# Reading the interface between a minibinder and a bacterial DUF523 protein

The target is a bacterial protein containing a DUF523 domain. The binding site spans its beta strands and the neighbouring helices and loops, and the binder is a helical miniprotein of 90 residues.

Target sequence: MKTYLISACLVGLCTRYDNQCKKSAACMELLQDAIWIPVCPEQLGGLATPRSRADIVGGDGSDVLAGKAQVLTATGVDITEAFIKGAYQVLSILQQQNIDGIFFKAKSPSCGVVKKLGVTAALLQQHGYQPQEF

Starting binder: NIKKIKRKAELYAKQFEVLLKTVNILIEFFKKDKKIYDLFKMSIDKLKKALNDFKKLAKELGEEKYAKLLKIAQKEYDDFMKEFYSIPRN

A model of the two together, with the target as the first chain:
């Protein structure tokens, strides 16, 4: 029996910056006969839903964690601290439970893996976890 | 078939325990905010009661009754998660 940590929007919780819900049918099929723990790293870091769109400036999530890059809103507000706080809350959940896999939303400044590494994804990789993207 | 029923019962019991552990972790996020902590404490007590009722009845219930009790616990968990992720964090 497997337990997965998963981006909340993938299981139908409306936690995106734009308050959109987009359940992944492919992800839900993989979760049959499994246990999942939904998280939204940006909300865990104290950000509202809805909220201003944000992106990493000056690098990727690893660079943010190293103090070399920032997370800025479209209007230039620095929300780096909130992203880092949320990443550590996700790590705390992982360290206190037996998690067999991590399913993250693609193209997220918190959760993205393939094209641009998000802040939460980077922290988890640094601690030996391998998030998979949807 | 008996083997399938036993496997599902084991999954349900573990799912209940994981759900309760998860919400106990999340409530620690708010332990310094008494208003929010008290609100979630009430929801956690409902989930604990559902889990205890499941444990008392699980060995004596058929597959349909296991599924019914799990749906009750899942609903309490989903309500907690919906409420948790709806709190403004400005």
């Amino acid at each position: 029996m497997k337990t997965y940590l998963i981006s909340a929007c993938l299981v139908g919780l409306c936690t995106r910056y734009d308050n959109q819900c987009k359940k992944s049918a492919a992800c839900m099929e993989l979760l049959q006969d499994a246990i999942w723990i939904p998280v939204c790293p940006e909300q865990l870091g104290g950000l509202a839903t809805p909220r201003s769109r944000a992106d990493i400036v000056g690098g990727d999530g690893s660079d943010v964690l190293a103090g070399k890059a920032q997370v800025l809103t479209a209007t230039g507000v620095d929300i780096t601290e909130a992203f880092i706080k949320g990443a550590y809350q996700v790590l705390s959940i992982l360290q206190q439970q037996n998690i067999d896999g991590i399913f993250f939303k693609a193209k997220s400044p918190s959760c993205g893996v393939v094209k641009k590494l998000g802040v939460t994804a980077a922290l988890l990789q640094q601690h030996g976890y391998q998030p998979q993207e949807f | 078939n008996i083997k399938k029923i036993k496997r599902k019962a084991e999954l349900y019991a573990k799912q209940f325990e994981v759900l309760l552990k998860t919400v106990n972790i999340l409530i620690e996020f708010f332990k310094k905010d008494k208003k929010i902590y008290d609100l979630f404490k009430m929801s956690i007590d409902k989930l604990k009661k559902a889990l205890n009722d499941f444990k008392k009845l699980a060995k004596e219930l058929g597959e349909e009754k296991y599924a019914k009790l799990l749906k009750i616990a899942q609903k309490e968990y989903d309500d907690f998660m919906k409420e948790f992720y709806s709190i403004p964090r400005n």

Every structure and binding outcome here is computed, not measured. At the start, the binder's first helix lies across target strand residues I35 and I37 and extends past target Q97, Q96, Q89 and K85. Each design makes replacements in the incumbent, the best binder so far, and is compared with it. Replacements carry forward only when a design becomes the incumbent. Residues belong to the binder unless marked as the target's.

1. Problem: In the first helix, L19 has no stable partner, while F29 rests against target K85 and Q89. Does L19M+F29M affect binding? Solution: It seems to: predicted binding improves greatly, and this design becomes the incumbent. M19 grazes target W36, I37 and P38, and M29 meets target Q89 and I93. In the second helix, L39 gains target P38 and M42 gains target V11. Flexible methionines may let both helices settle closer, though neither replacement can be credited alone.

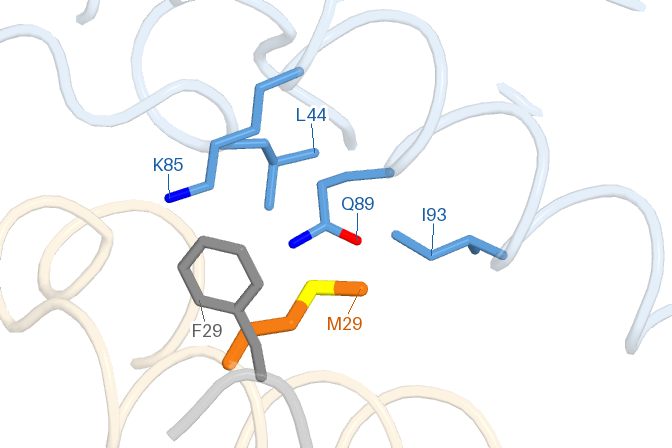
F29M beside target L44, K85, Q89 and I93, with the old side chain gray, the new one orange and target residues blue. Here and below, any dashes link polar atoms that lie close in one sampled model; only those that persist from model to model count as bonds in the text.

2. Problem: L26, in the first helix, lightly brushes target L44 and I93. Judge the L26D variant: does binding drop? Solution: Yes, predicted binding drops sharply. D26 brushes the same pair, but M29 loses target I93 and L39 loses target P38 and V39. The likely cost is holding a negative charge beside hydrophobic side chains that cannot replace the water it gives up.

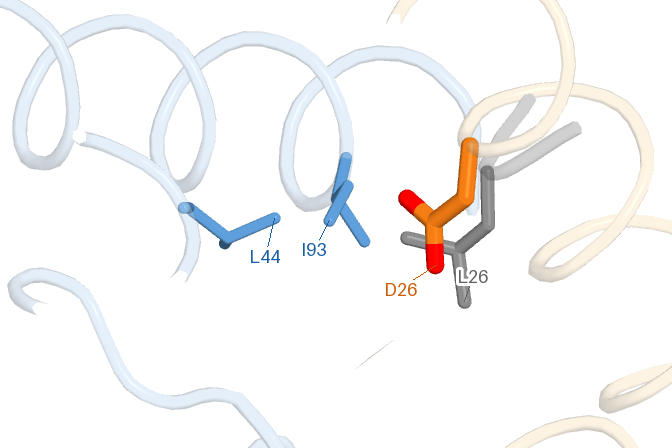
L26D with target L44 and I93.

3. Problem: D38, in the second helix, touches target L13, while K65, in the third, makes no lasting contact. After D38E+K65G, does the binder bind more or less avidly? Solution: Much less avidly, the prediction says. The binder shifts position, and neither new residue holds on to the target. The longer acid may fit poorly, or glycine may loosen the third helix; this design cannot separate the two.

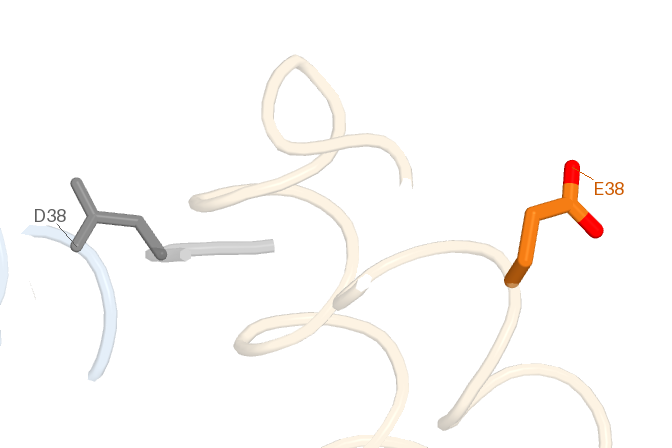
D38E, with the old binder overlaid on the new pose and no target residue near enough to draw.

4. Problem: M42, in the second helix, lies against target V11, L13 and P38. Claim: M42Q makes a better binder than the incumbent. Agree or disagree? Solution: Disagree; it is predicted to be about equal, and methionine stays. Q42 skims target L13, C14, T15 and Q43, while Q15 gains a hydrogen bond to the backbone of target W36 and M19 meets target P38. Such gains may offset the lost hydrophobic packing.

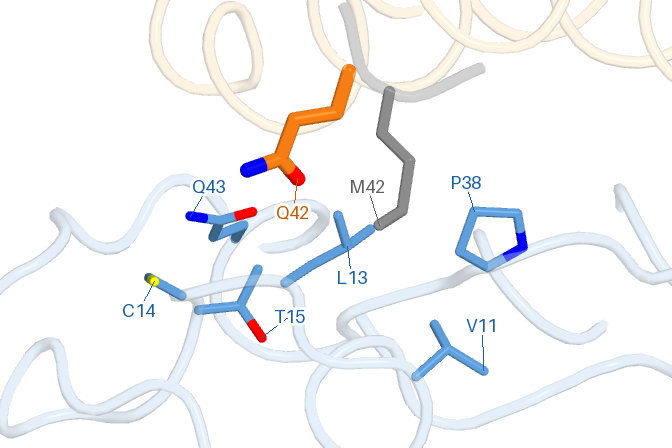
M42Q among target V11, L13, C14, T15, P38 and Q43.

5. Problem: Q15, in the first helix, contacts target I35, and the binder's loop residue D33 just reaches target Q43, G46 and K85. Does Q15E+D33H change how the binder binds? Solution: It seems to: computed binding weakens greatly. The binder cannot be placed reliably, so there are no new contacts to interpret. Adding an acid beside the target's strand, or removing one near its lysine, could each be costly.

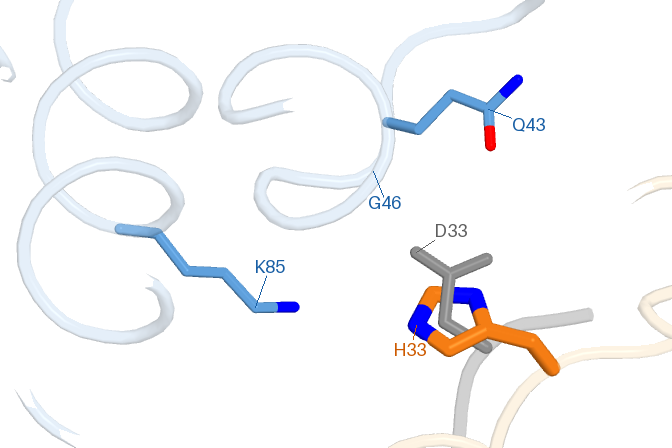
D33H overlaid on the earlier design's pose, near target Q43, G46 and K85.

6. Problem: M42 contacts target V11, L13 and P38, whereas Y77, in the third helix, has no regular target partner. Judge M42K+Y77F: does binding drop? Solution: Yes, it drops steeply in the prediction. Neither new residue engages the target, and the pose changes, moving M29 from target Q89 and I93 to target V39, C40 and Q43. Since neutral glutamine is tolerated at 42, lysine's charge is a plausible cause, although Y77F may contribute.

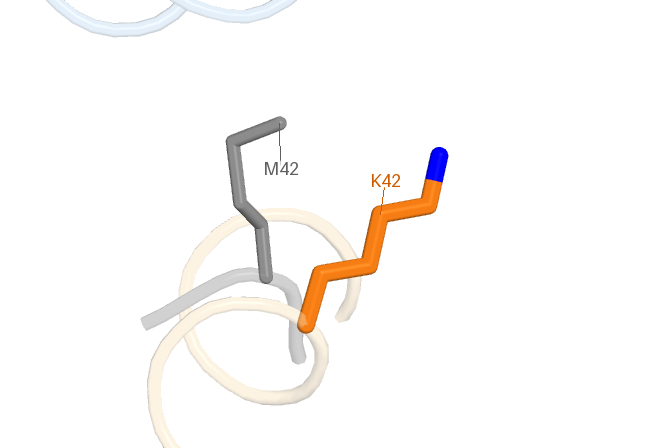
M42K, with the old binder superimposed on the new pose and no target residue within drawing range.

7. Problem: I25, in the first helix, sits against target I93 and Q96, and binder D33 grazes target Q43, G46 and K85. After I25S+D33A, is binding more or less avid? Solution: Far less avid, as modelled. No dependable arrangement of the complex emerges. Serine removes hydrophobic bulk and alanine removes a loop charge, and either loss might unseat the binder.

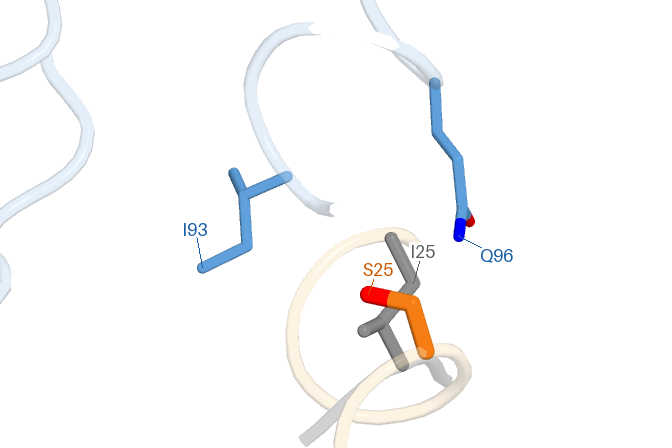
I25S with target I93 and Q96.

8. Problem: T22, in the first helix, touches target I37 and hydrogen-bonds to target Q97. L39 contacts target L13, P38, V39 and L44. Claim: T22P+L39W beats the incumbent. Agree or disagree? Solution: Disagree; it is predicted to bind worse. P22 touches target I93 instead, and W39 keeps only target L44. Proline gives up the hydrogen bond and may distort the helix, while tryptophan may be too bulky for its place.

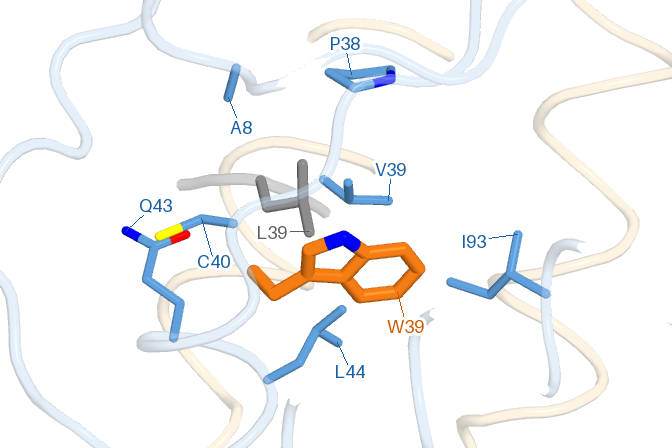
L39W among target A8, P38, V39, C40, Q43, L44 and I93.

9. Problem: V18, in the first helix, lies on target I35 and I37, with a backbone hydrogen bond to target Q97. K46, in the second, touches target W36. Does V18L+K46F affect binding? Solution: It seems to: predicted binding improves, giving a new incumbent. L18 keeps valine's contacts and adds target T3 and W36, while F46 covers target W36 and P38. Q15 also bonds to the backbone of target W36. Together, the replacements probably bury more of the hydrophobic strand surface.

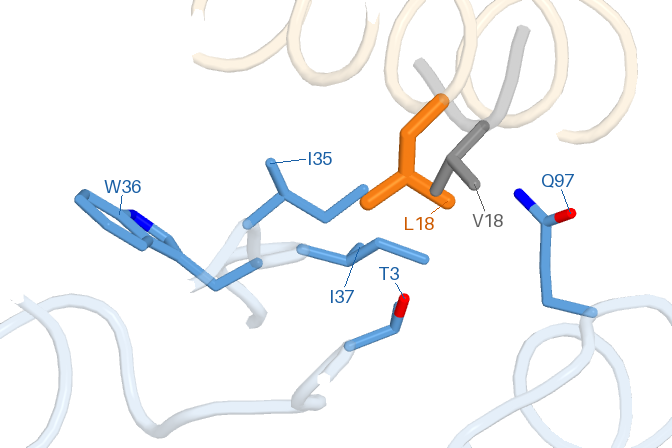
V18L against target T3, I35, W36, I37 and Q97.

10. Problem: K35, in the loop between the first two helices, leans on target G46. Judge the K35Y variant: does binding drop? Solution: Yes, computed binding drops. Y35 still meets target G46, but M42 loses target P38. The contacts offer little explanation, though a rigid ring may suit this loop less well than a flexible, charged chain.

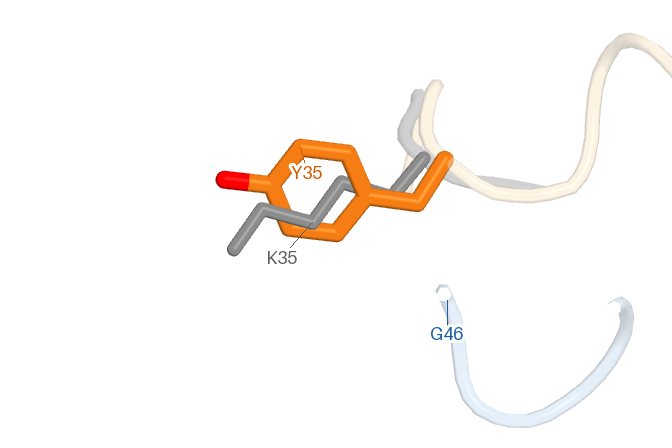
K35Y next to target G46.

11. Problem: K14, in the first helix, runs alongside target M1 and I35. After K14I, does the binder bind more or less avidly? Solution: Much less avidly, according to the prediction, and its position on the target becomes uncertain. Hydrophobic neighbours do not guarantee that a hydrophobic replacement will fit. This position may need a side chain that packs while also offering a polar end to water.

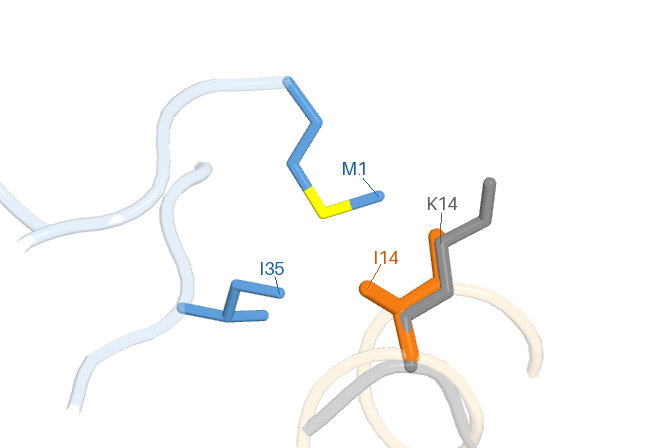
K14I placed on the earlier design's pose, with target M1 and I35.

12. Problem: M29 nestles against Q89 and I93 on a target helix. Claim: M29Y binds better than the incumbent. Agree or disagree? Solution: Disagree; it is expected to bind far worse. Y29 retains target Q89 but loses target I93, and binder D33 stops packing against target K85. The starting phenylalanine also lacks the contact with target I93, suggesting that a flexible chain reaches this spot more easily than an aromatic ring.

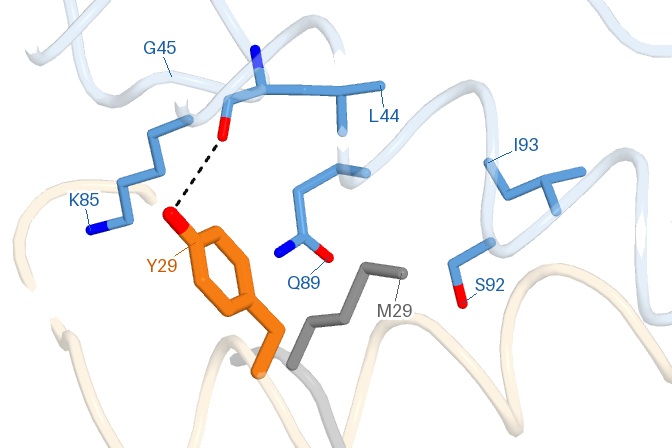
M29Y with target L44, G45, K85, Q89, S92 and I93.

13. Problem: In the current incumbent, I25 contacts target Q96 and Q97. Does I25L affect how the binder binds? Solution: It seems to: modelled binding weakens. L25 keeps only target Q96, and the backbone hydrogen bond between L18 and target Q97 disappears. Leucine and isoleucine are the same size, so the position of the branch probably matters here.

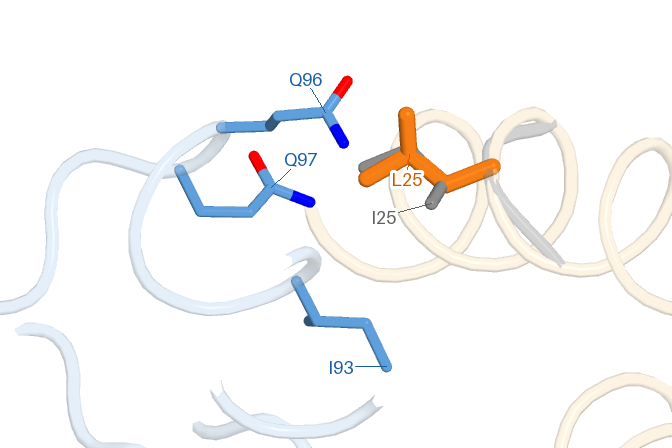
I25L beside target I93, Q96 and Q97.

14. Problem: L11, in the first helix, covers target M1, D33, A34 and I35. Judge L11K: does binding drop? Solution: No, predicted binding holds steady, and leucine stays. K11 still touches target M1 and hydrogen-bonds to the backbone of target L31 and Q32, while L18 loses its bond to target Q97. The new polar contacts appear to make up for the losses.

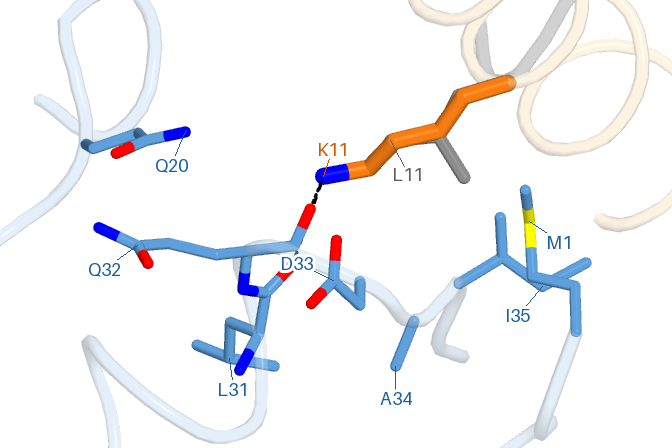
L11K near target M1, L31, Q32, D33, A34 and I35.

15. Problem: K14 lies against target M1 and I35. After K14H, is binding more or less avid? Solution: Apparently neither; predicted binding looks unchanged, and the incumbent keeps its lysine. H14 preserves both contacts. Set beside the isoleucine result, this suggests that lysine itself is dispensable, and that polarity or the absence of a branch near the backbone matters more.

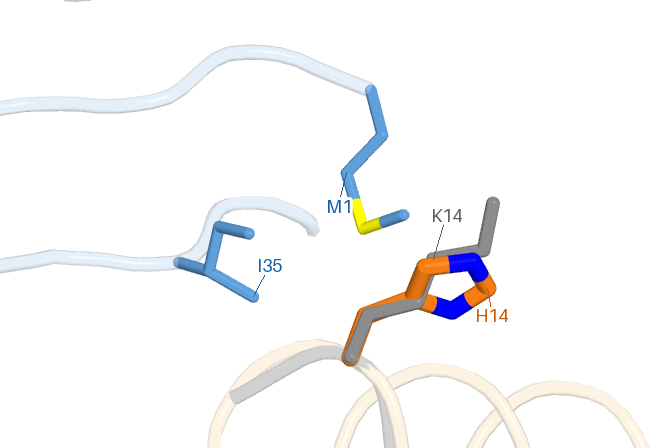
K14H with target M1 and I35.

16. Problem: L26 makes only slight contact with target L44 and I93, as does D38 with target Q43, A48 and T49. Claim: L26F+D38E improves on the incumbent. Agree or disagree? Solution: Disagree; its computed binding is worse. F26 presses more firmly on target L44 and I93, while E38 only skims target Q43. L18 loses its bond to target Q97, and M19 loses target I37. The ring may nudge the first helix out of place, but the longer acid could also be responsible.

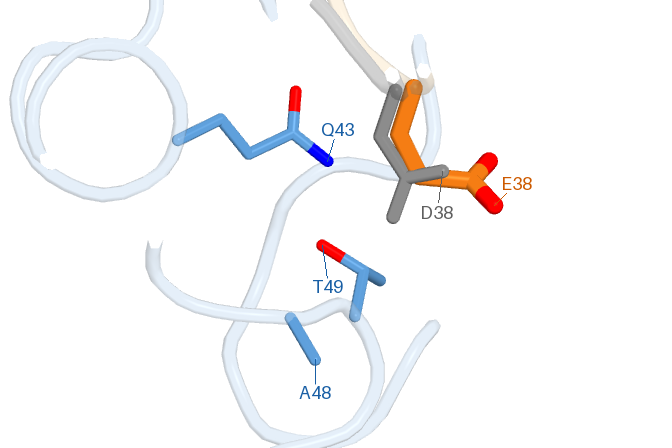
D38E near target Q43, A48 and T49.

17. Problem: L18 spans target T3, I35, W36 and I37, while E76, in the third helix, has no consistent target contact. Does L18V+E76K affect binding? Solution: It seems to: predicted binding weakens. V18 keeps the backbone bond to target Q97 but gives up target T3 and W36, and M19 and I25 also lose contacts. K76 stays clear of the target, so the shorter valine is the likelier cause, although the charge reversal is not excluded.

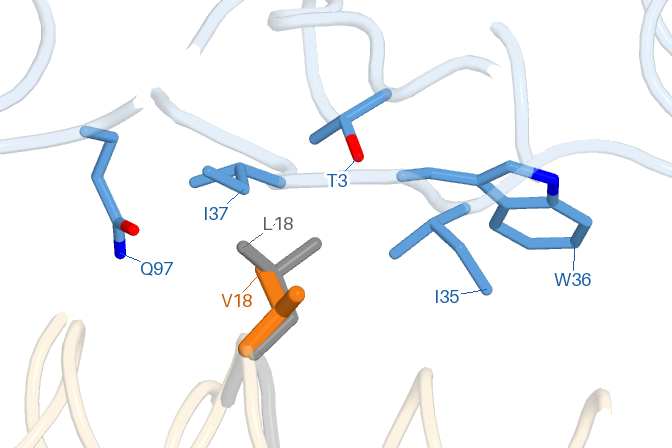
L18V with target T3, I35, W36, I37 and Q97.

18. Problem: L18 covers those same strand residues, and binder D33 forms a salt bridge with target K85. Judge L18V+D33N: does binding drop? Solution: Yes, modelled binding drops heavily. V18 again loses target T3 and W36, and neutral N33 merely brushes target G45, G46 and K85. The fall is larger than with L18V+E76K, which suggests that losing the salt bridge adds a cost of its own.

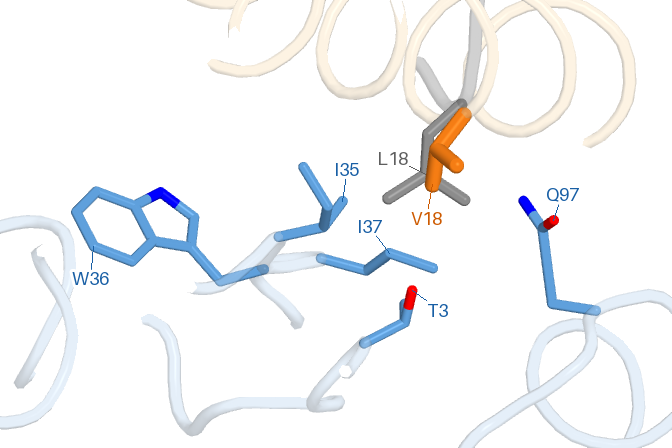
L18V, from the pairing with D33N, beside target T3, I35, W36, I37 and Q97.

19. Problem: L39, in the second helix, now contacts target V39, C40, Q43 and L44. After L39A, does the binder bind more or less avidly? Solution: More avidly, the prediction says, and this design becomes the incumbent. A39 keeps target Q43 and L44. D38 now rests on target Q43 and hydrogen-bonds to the backbone of target T49, and M42 gains target T15, although M29 loses target I93. A smaller side chain probably lets its neighbours approach the target more closely.

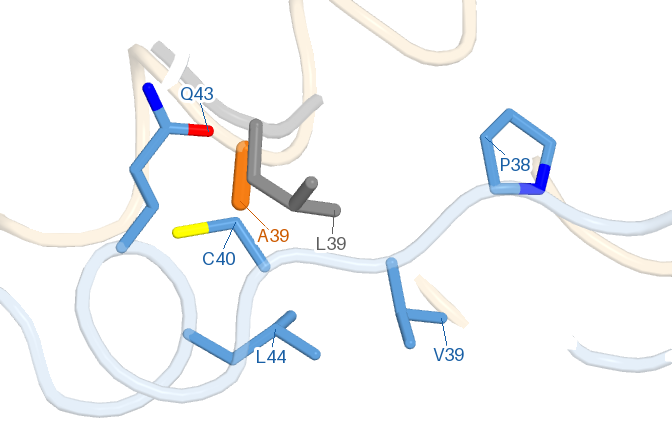
L39A among target P38, V39, C40, Q43 and L44.

Design 19 is the best of the series. It carries V18L+L19M+F29M+L39A+K46F and is predicted to bind far better than the start, with a confidently modelled interface.

Final binder: NIKKIKRKAELYAKQFELMLKTVNILIEMFKKDKKIYDAFKMSIDFLKKALNDFKKLAKELGEEKYAKLLKIAQKEYDDFMKEFYSIPRN

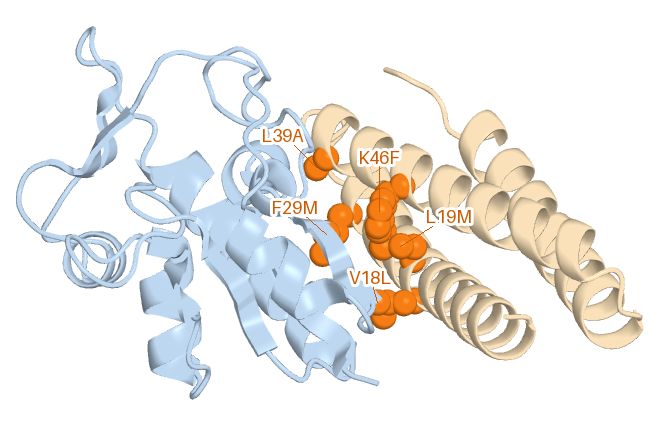
The whole final complex, with the target pale blue, the binder pale orange and side chains that differ from the start as orange spheres.

So what does this target want? The predictions favor hydrophobic cover over the target strand from I35 to P38, supplied by binder L18, M19 and F46. Hydrogen bonds frame that patch, from Q15 to the backbone of target W36 and from T22 and the L18 backbone to target Q97. Along the target's helix, they favor isoleucine at 25 and flexible methionine at 29, followed by an acid at 33 to pair with target K85. In the binder's second helix, they favor a small residue at 39, with D38 reaching the backbone of target T49 and M42 spreading over the surface around target L13 and P38.

There is room for lysine at 11, histidine at 14 and glutamine at 42, each without a predicted gain. The predictions argue against aspartate at 26, isoleucine at 14, leucine at 25 and tyrosine at 29 or 35. Less firmly, because these come from paired replacements, they also discourage valine at 18, proline at 22, glutamate at 38, tryptophan at 39, lysine at 42 and removal of the acid at 33.